# Designing a nanobody against a PemK/MazF family toxin

The target is a type II toxin-antitoxin system PemK/MazF family toxin from Bacillota: MKYDVYGIYLINFKNNTGGELSGNHYAVVLTNIRKECKTFLVAPITSKKPGKKYRNGITINCLKYQQNPTNDKAFIMVDKIREVSKFRVYGDKQYDLDSDDIAKLKESMAKVLNLQ

The starting binder is a nanobody (VHH) of 121 residues: EVQLVESGGGTVQPGGSLRLSCEVSGTIGKNYLMGWDRQAPGKQRELVATIYSNGSTDYADSVKGRFAISRDKDKNTVYLEMNNLKPEDTAVYYCDVDWGNPNSFDPDHSWGQGTQVTVSS

Computed backbone of the complex, before any changes:
């Protein structure tokens, strides 16, 4: 199945560390270079908690994507971009980033990668 | 709220078979994975089998060819068929579900309380 760049999917980040059985996160797909490639790059997403500092990424408004969000804001962790196997994606696309959040994400990626 | 109730555990002799069931109550949507973990005394909890919402399955190497995970969508129930059981399969078996909460960017996770499987002569 083809994955949409800037689509948000659930990803099973399996972990070889003992005692940890969950590693599932929403993540935004950043690349889908070729169909035959078995991996792609993703940026993980987390809900923002009050009092926590979040850096090297972008904040998104949860009401743009969710009807009754449990948190007002979420954070796309640009400094945690990682390669994952496409087999770790489970289910269908949950959301599409809107154009404003895509623009913010592109700017953040350029900054984190020292392209500016 | 999502609740999981396991059943089907028990004691069998080596080479025997058991079928575990996990009934899931509540709404998990369409983007999820369900599975079985196990924990033997003195050992770390390990993944046994996973079934995805699209029907794909994955197994630990130690149980491949002997265990089969399946789902009855009408009953919202997940099964683990365990064949050719060995003493090393003795453990508490836990059903779990991980799903995309449509109102959170943190996925939800729930476990059952576990069911004991004992394989001994």
């Amino acid at each position: 199945m083809k994955y949409d760049v800037y689509g948000i999917y659930l990803i099973n980040f399996k972990n070889n560390t003992g005692g940890e059985l969950s590693g599932n996160h929403y993540a935004v797909v950043l690349t889908n270079i070729r169909k035959e490639c078995k991996t792609f790059l993703v940026a993980p997403i987390t809900s923002k908690k009050p009092g926590k500092k979040y850096r090297n990424g972008i904040t998104i408004n949860c009401l743009k994507y969710q009807q009754n969000p449990t948190n007002d804001k979420a954070f796309i962790m640009v400094d945690k971009i990682r390669e994952v196997s496409k087999f770790r994606v489970y289910g269908d696309k949950q959301y599409d980033l809107d154009s404003d959040d895509i623009a913010k994400l592109k700017e953040s990626m350029a900054k984190v990668l020292n392209l500016q | 709220e999502v609740q999981l109730v396991e059943s089907g555990g028990g004691t069998v002799q080596p080479g025997g078979s058991l079928r575990l069931s996990c009934e899931v109550s509540g709404t998990i949507g369409k983007n999820y994975l369900m599975g079985w973990d196990r924990q033997a005394p003195g050992k770390q909890r390990e993944l046994v089998a996973t079934i995805y919402s699209n029907g794909s399955t994955d197994y630990a190497d130690s149980v491949k060819g002997r265990f089969a995970i399946s789902r009855d969508k009408d009953k919202n129930t997940v099964y683990l068929e365990m064949n050719n059981l060995k003493p090393e399969d003795t453990a508490v078996y836990y059903c779990d579900v991980d799903w995309g909460n449509p109102n959170s960017f943190d996925p939800d996770h729930s476990w059952g309380q576990g069911t004991q499987v004992t394989v001994s002569s």

Residues are numbered sequentially along each chain, not by an antibody scheme. All structures and outcomes here come from computation, not from laboratory measurement.

The site combines strands, loops and a short helical stretch of the target. In the starting model, F105 of the binder's CDR3 sits in a largely hydrophobic pocket that includes target Y26, I45, I60, A74 and Y95. Beside it, binder D106 meets target S47 and K49, and binder P107 rests against target L10 and N24 to Y26. Binder L33 in CDR1 and Y52 in CDR2 both lie against target Y90.

Each step edits the incumbent, the best design so far, and is judged against it.

## Step 1: F105T + D106T

In summary, F105T + D106T is a large predicted setback. The variant has no reliable docked structure, so we can only examine what is taken away. Threonine is too small to replace the F105 ring in the pocket, and it lacks the charge that pairs D106 with target K49. Either loss could be responsible. The starting design remains the incumbent.

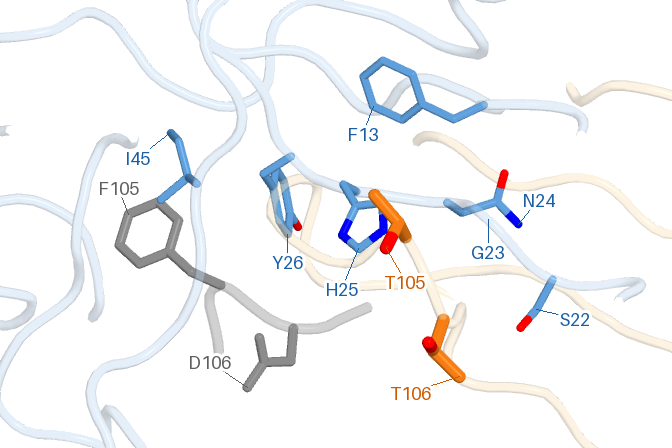
F105T + D106T laid onto the earlier design's pose near target N24, H25, Y26 and I45, with old side chains gray, new ones orange and target residues blue. Only one of the repeated predictions is pictured each time, with dashes for its possible hydrogen bonds; a bond that most other predictions lack is treated as absent in the text.

## Step 2: Y32L + N103R + H109E

These edits are predicted to strengthen binding. In CDR3, H109 only grazes target S22, whereas E109 forms a salt bridge with target K14, as binder D96 now does too. R103 keeps the asparagine's hydrogen bonds to target N68 and T70 and also leans against T70. Position 32 in CDR1 merely brushes target Y90 with either side chain.

Elsewhere, binder Y52 gains contact with target R88, while P102 loses a backbone hydrogen bond to target Y95 and F105 loses touch with target Y65. Charge pairing at K14 is a plausible source of the gain, but no edit is isolated. All three are carried forward.

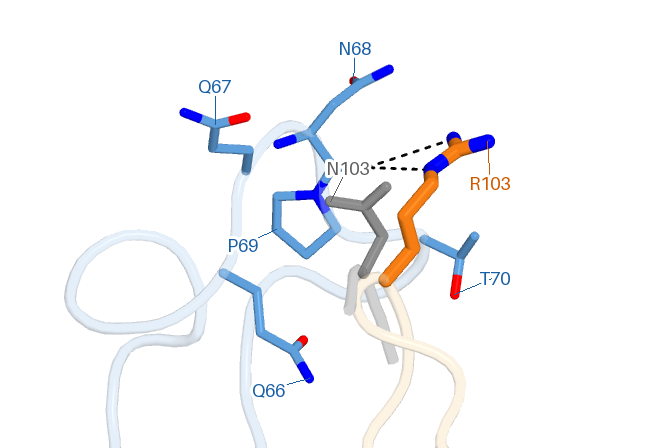
N103R beside the target loop from Q66 to T70.

## Step 3: P102S + D106Q

The predicted consequence of P102S + D106Q for complex formation is a large loss, with no dependable binding pose. Binder P102 has little direct contact, though proline may hold CDR3 in shape. D106 hydrogen-bonds to target T46 and S47 and pairs with K49, and glutamine is both longer and uncharged. D106 has now changed in two poor variants, but never alone. The incumbent stays.

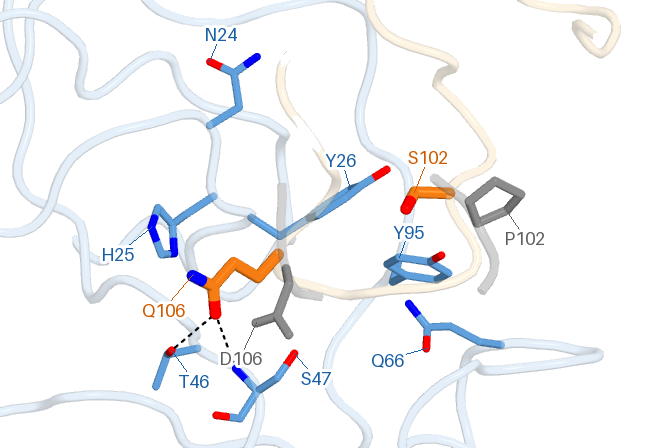
P102S + D106Q near target Y26, T46, S47, Q66 and Y95.

## Step 4: D98K

Predicted affinity with D98K shows no real departure from the incumbent. In CDR3, D98 forms a salt bridge with target K14, while the lysine lies against target N24. Binder D96 and E109 also lose their bridges to K14, but binder D58 picks one up and F105 regains target Y65. Target K14 seems able to switch acidic partners, which may cushion the charge reversal. The edit is not kept.

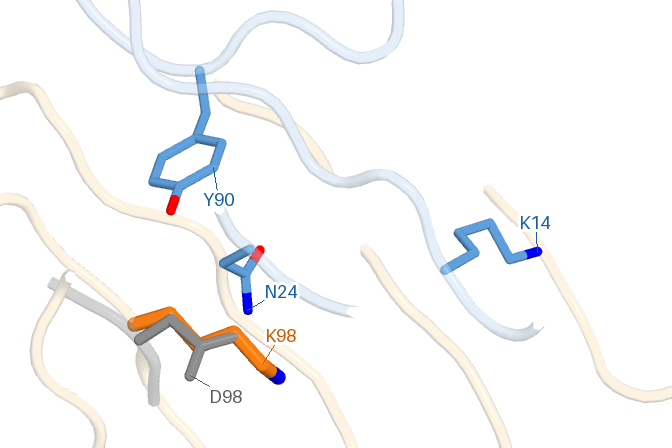
D98K with target K14, N24 and Y90.

## Step 5: L33Y + E109Q

Once L33Y + E109Q is made, the binder is expected to grip the target far more loosely, and no trustworthy pose emerges. Binder L33 fits against target N12 and Y90, where tyrosine may be too bulky. E109Q removes a charge that pairs with target K14. Since step 4 tolerates losing that bridge, crowding is the more tempting explanation, though it is unproven. Both edits are dropped.

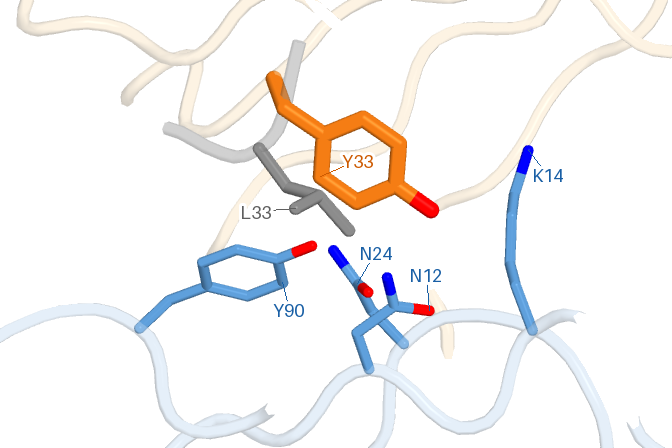
L33Y among target N12, K14, N24 and Y90.

## Step 6: L32Y

L32Y, which restores the starting residue, amounts to a predicted improvement. Leucine and tyrosine both make only glancing contact with target Y90, so the local contacts do not explain it. Binder F105 does regain target Y65, perhaps through an indirect effect on how the loops sit.

The variant becomes the incumbent, differing from the start only by N103R + H109E. The gain in step 2 therefore appears to come from that pair, despite Y32L.

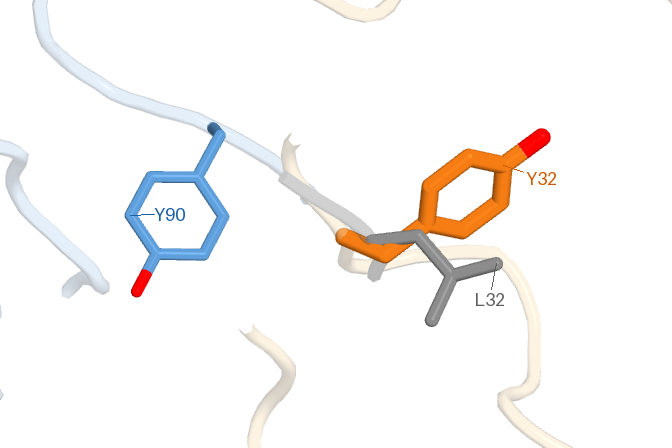
L32Y next to target Y90.

## Step 7: D98W

D98W leaves predicted binding about as it is. Tryptophan still touches target N24 but gives up the aspartate's hydrogen bond to it and the salt bridge with target K14. That lysine also trades binder E109 for framework D37. Position 98 evidently has room for very different side chains, yet bulk brings no advantage. The incumbent keeps D98.

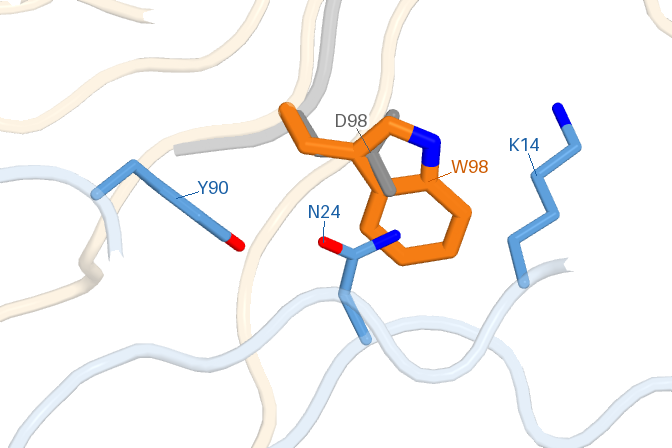
D98W with target K14, N24 and Y90.

## Step 8: S56R + D98S

For complex formation, S56R + D98S brings a predicted gain. In CDR2, S56 has no lasting contact with the target, whereas the longer arginine lies against target F87 and hydrogen-bonds to its backbone. S98 gives up the salt bridge with target K14 but keeps a hydrogen bond to N24 and adds one to Y90.

Binder Y52 loses contact with target F87, and D106 loses its bridge to target K49. The extra reach at 56 and the small hydroxyl at 98 could each help, and we cannot divide the credit. Both enter the incumbent.

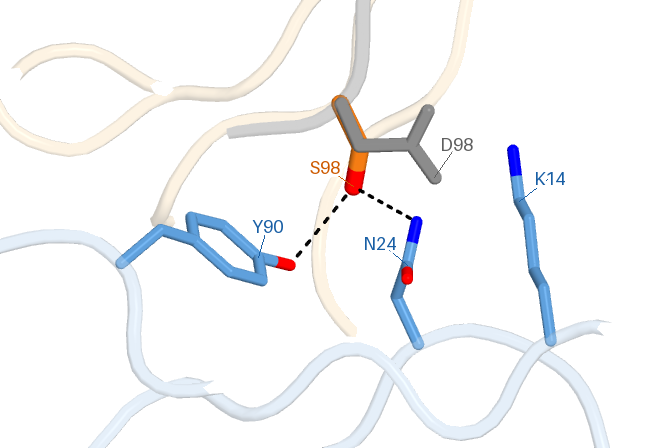
D98S with target K14, N24 and Y90.

## Step 9: Y52L

Predicted affinity with Y52L falls far below the incumbent's. The CDR2 tyrosine hydrogen-bonds to target N12 and lies against N12, R88 and Y90. Leucine retains only the Y90 contact, and binder R56 loses its hydrogen bond to target F87. This single edit suggests that the site needs the reach of the ring, its hydroxyl, or both. Y52 stays.

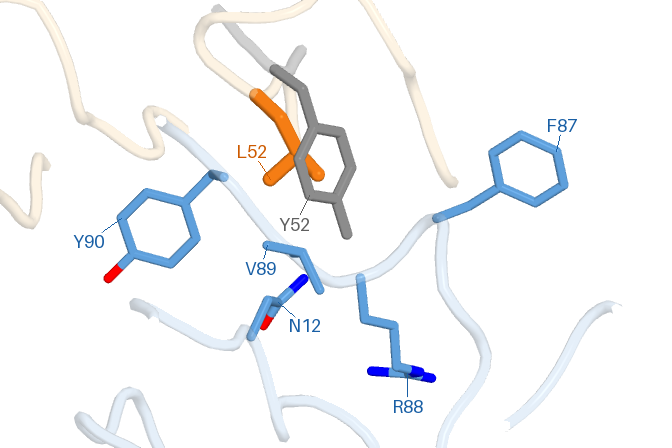
Y52L with target N12 and F87 to Y90.

## Step 10: D96S + S104K

With D96S + S104K in CDR3, the binder should grip about as tightly as the incumbent in the model. S96 loses the salt bridge with target K14 and finds no steady replacement. K104 loses the serine's hydrogen bond to target S47 but keeps the backbone bond to Q66, which needs no particular side chain. Neither lost contact looks essential, although opposing effects could cancel. Neither edit is kept.

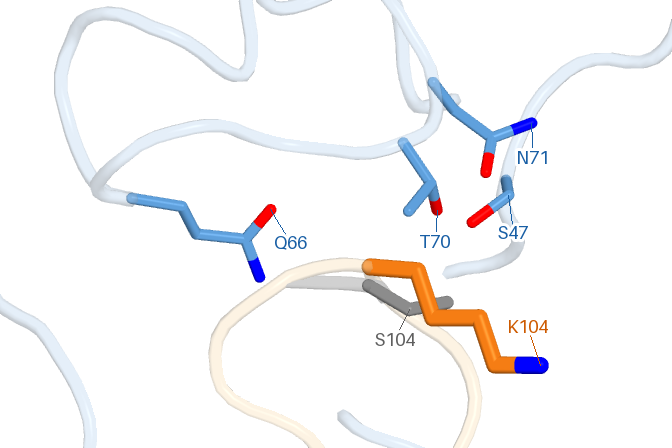
S104K near target S47, Q66, T70 and N71.

## Step 11: Y52L + R103T + F105V

Taken together, these edits are a large predicted setback and leave no credible docked structure. Y52L is already very costly alone. Valine also removes the ring that fills the F105 pocket, and threonine shortens the side chain resting on target T70. With Y52L present, the separate costs of those CDR3 edits cannot be read. The incumbent is unchanged.

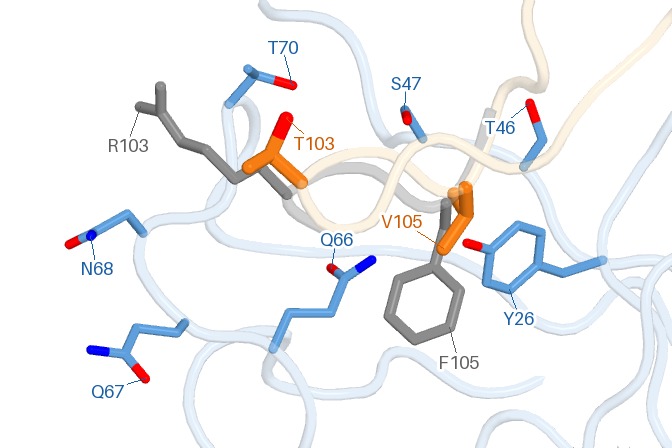
R103T + F105V near target Y26, T46, S47, Q66, N68 and T70.

## Step 12: L33S

L33S is predicted to weaken binding. Serine still touches target Y90, but replaces leucine's snug contact with target N12 by a hydrogen bond. Binder Y52 loses target R88, target K14 swaps binder E109 for D37, and binder D106 regains target K49. The new polar contacts apparently do not repay the lost side-chain volume. L33 is retained.

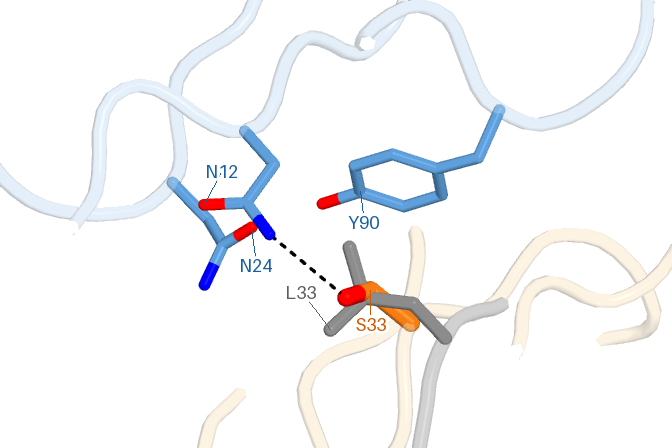
L33S with target N12, N24 and Y90.

## Step 13: F105L

The effect of F105L on complex formation is a predicted loss. Leucine still contacts target Y26, I45, C62, Q66, A74 and Y95, but no longer reaches I8, I60 or Y65. The backbone hydrogen bond to target S47 goes too, as does binder D106's bond to target T46, while binder N101 gains a backbone bond to target Q66. A smaller hydrophobic side chain seems to fill the pocket only partly. The incumbent keeps F105.

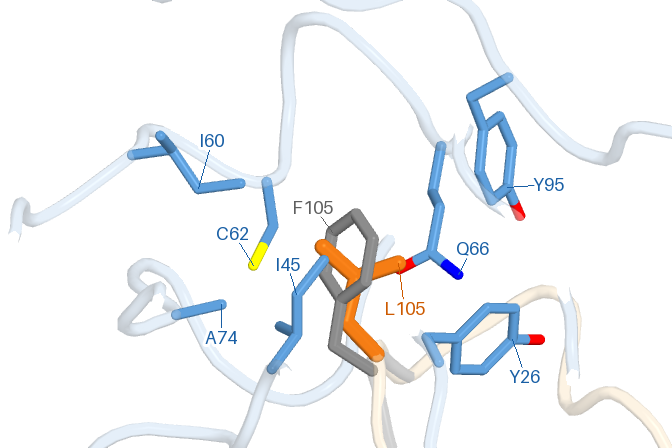
F105L among target Y26, I45, I60, C62, Q66, A74 and Y95.

## Step 14: F105S

Predicted affinity with F105S declines steeply from the incumbent. Serine abandons the pocket contacts, touching target S47 and hydrogen-bonding to N71 instead. Binder S104 loses its bond to target S47, while P102 gains a backbone bond to target Q66. The order of phenylalanine, then leucine, then serine suggests that filling this pocket matters more than polar contacts at its rim. The edit is discarded.

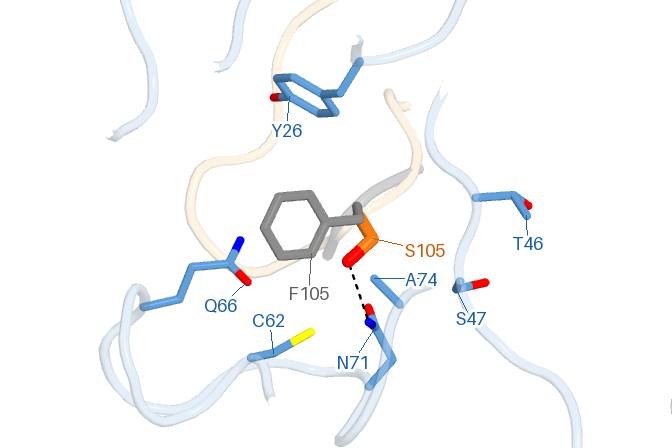
F105S near target Y26, S47, C62, N71 and A74.

## Step 15: L33M

Once L33M is made, the binder is expected to grip more loosely. Methionine keeps leucine's contacts with target N12 and Y90 and also reaches K14, while binder D106 regains its bridge to target K49. These contacts do not explain the decline, though ordering a more flexible side chain may carry a cost. The incumbent stays.

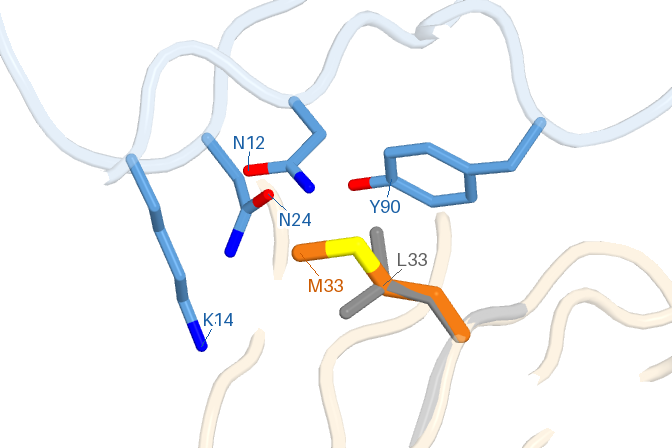
L33M with target N12, K14, N24 and Y90.

## Step 16: L33H

L33H comes out as a predicted improvement. Histidine touches target N12, K14 and Y90, as methionine does, but also hydrogen-bonds to target N24. Binder N31 gains a hydrogen bond to target Q94 and framework L47 meets target N16, although Y52 loses its close fit against target N12.

A compact polar ring may supply both volume, which serine lacks, and a well-placed hydrogen bond, which leucine and methionine lack, without the bulk of tyrosine. The edit is kept.

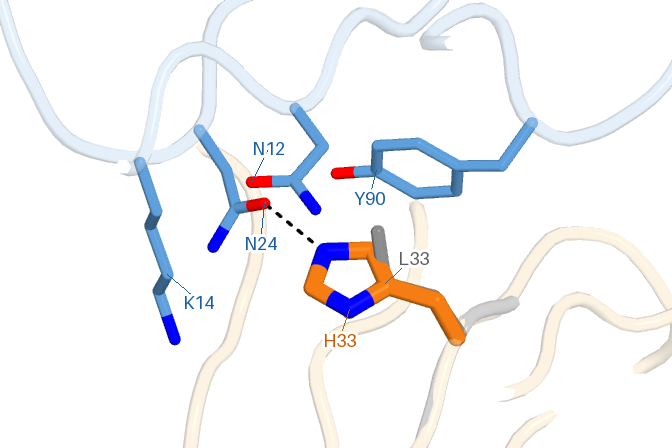
L33H with target N12, K14, N24 and Y90.

## The final design and what the target wants

The best design overall carries L33H + S56R + D98S + N103R + H109E. It has a confidently modelled interface and is predicted to bind far better than the start.

Its sequence is: EVQLVESGGGTVQPGGSLRLSCEVSGTIGKNYHMGWDRQAPGKQRELVATIYSNGRTDYADSVKGRFAISRDKDKNTVYLEMNNLKPEDTAVYYCDVSWGNPRSFDPDESWGQGTQVTVSS

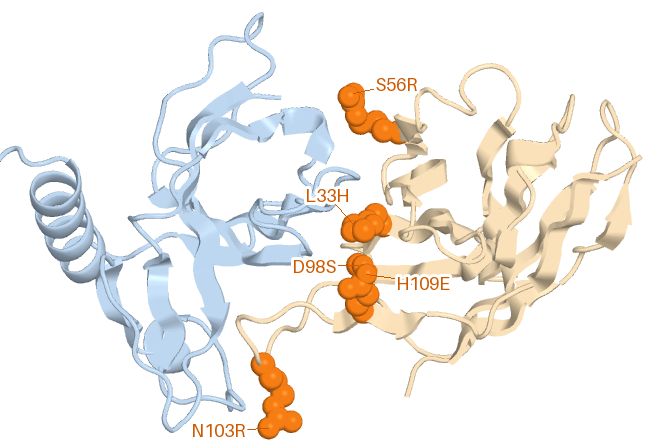
The final complex, with the target pale blue, the binder pale orange and side chains that differ from the start as orange spheres.

The predictions favor two aromatic anchors on the binder: F105 in the pocket around target Y26, I45, I60 and Y95, and Y52 against target N12, R88 and Y90. At binder position 33 they favor histidine, which bonds to target N24, over leucine, methionine or serine. Tyrosine at binder 32 is preferred to leucine despite its slight contact.

Around these positions, the predictions favor R56 reaching target F87 together with S98 at target N24, and R103 along target T70 together with E109 at target K14, each supported only as a pair. Target K14 consistently attracts acidic binder residues, but appears flexible about which ones. Binder D106, facing target T46, S47 and K49, is prudent to keep, although it is never tested alone.

Above all, the predictions argue against shrinking either aromatic anchor, and against assuming that an added hydrogen bond or salt bridge will make up for lost packing.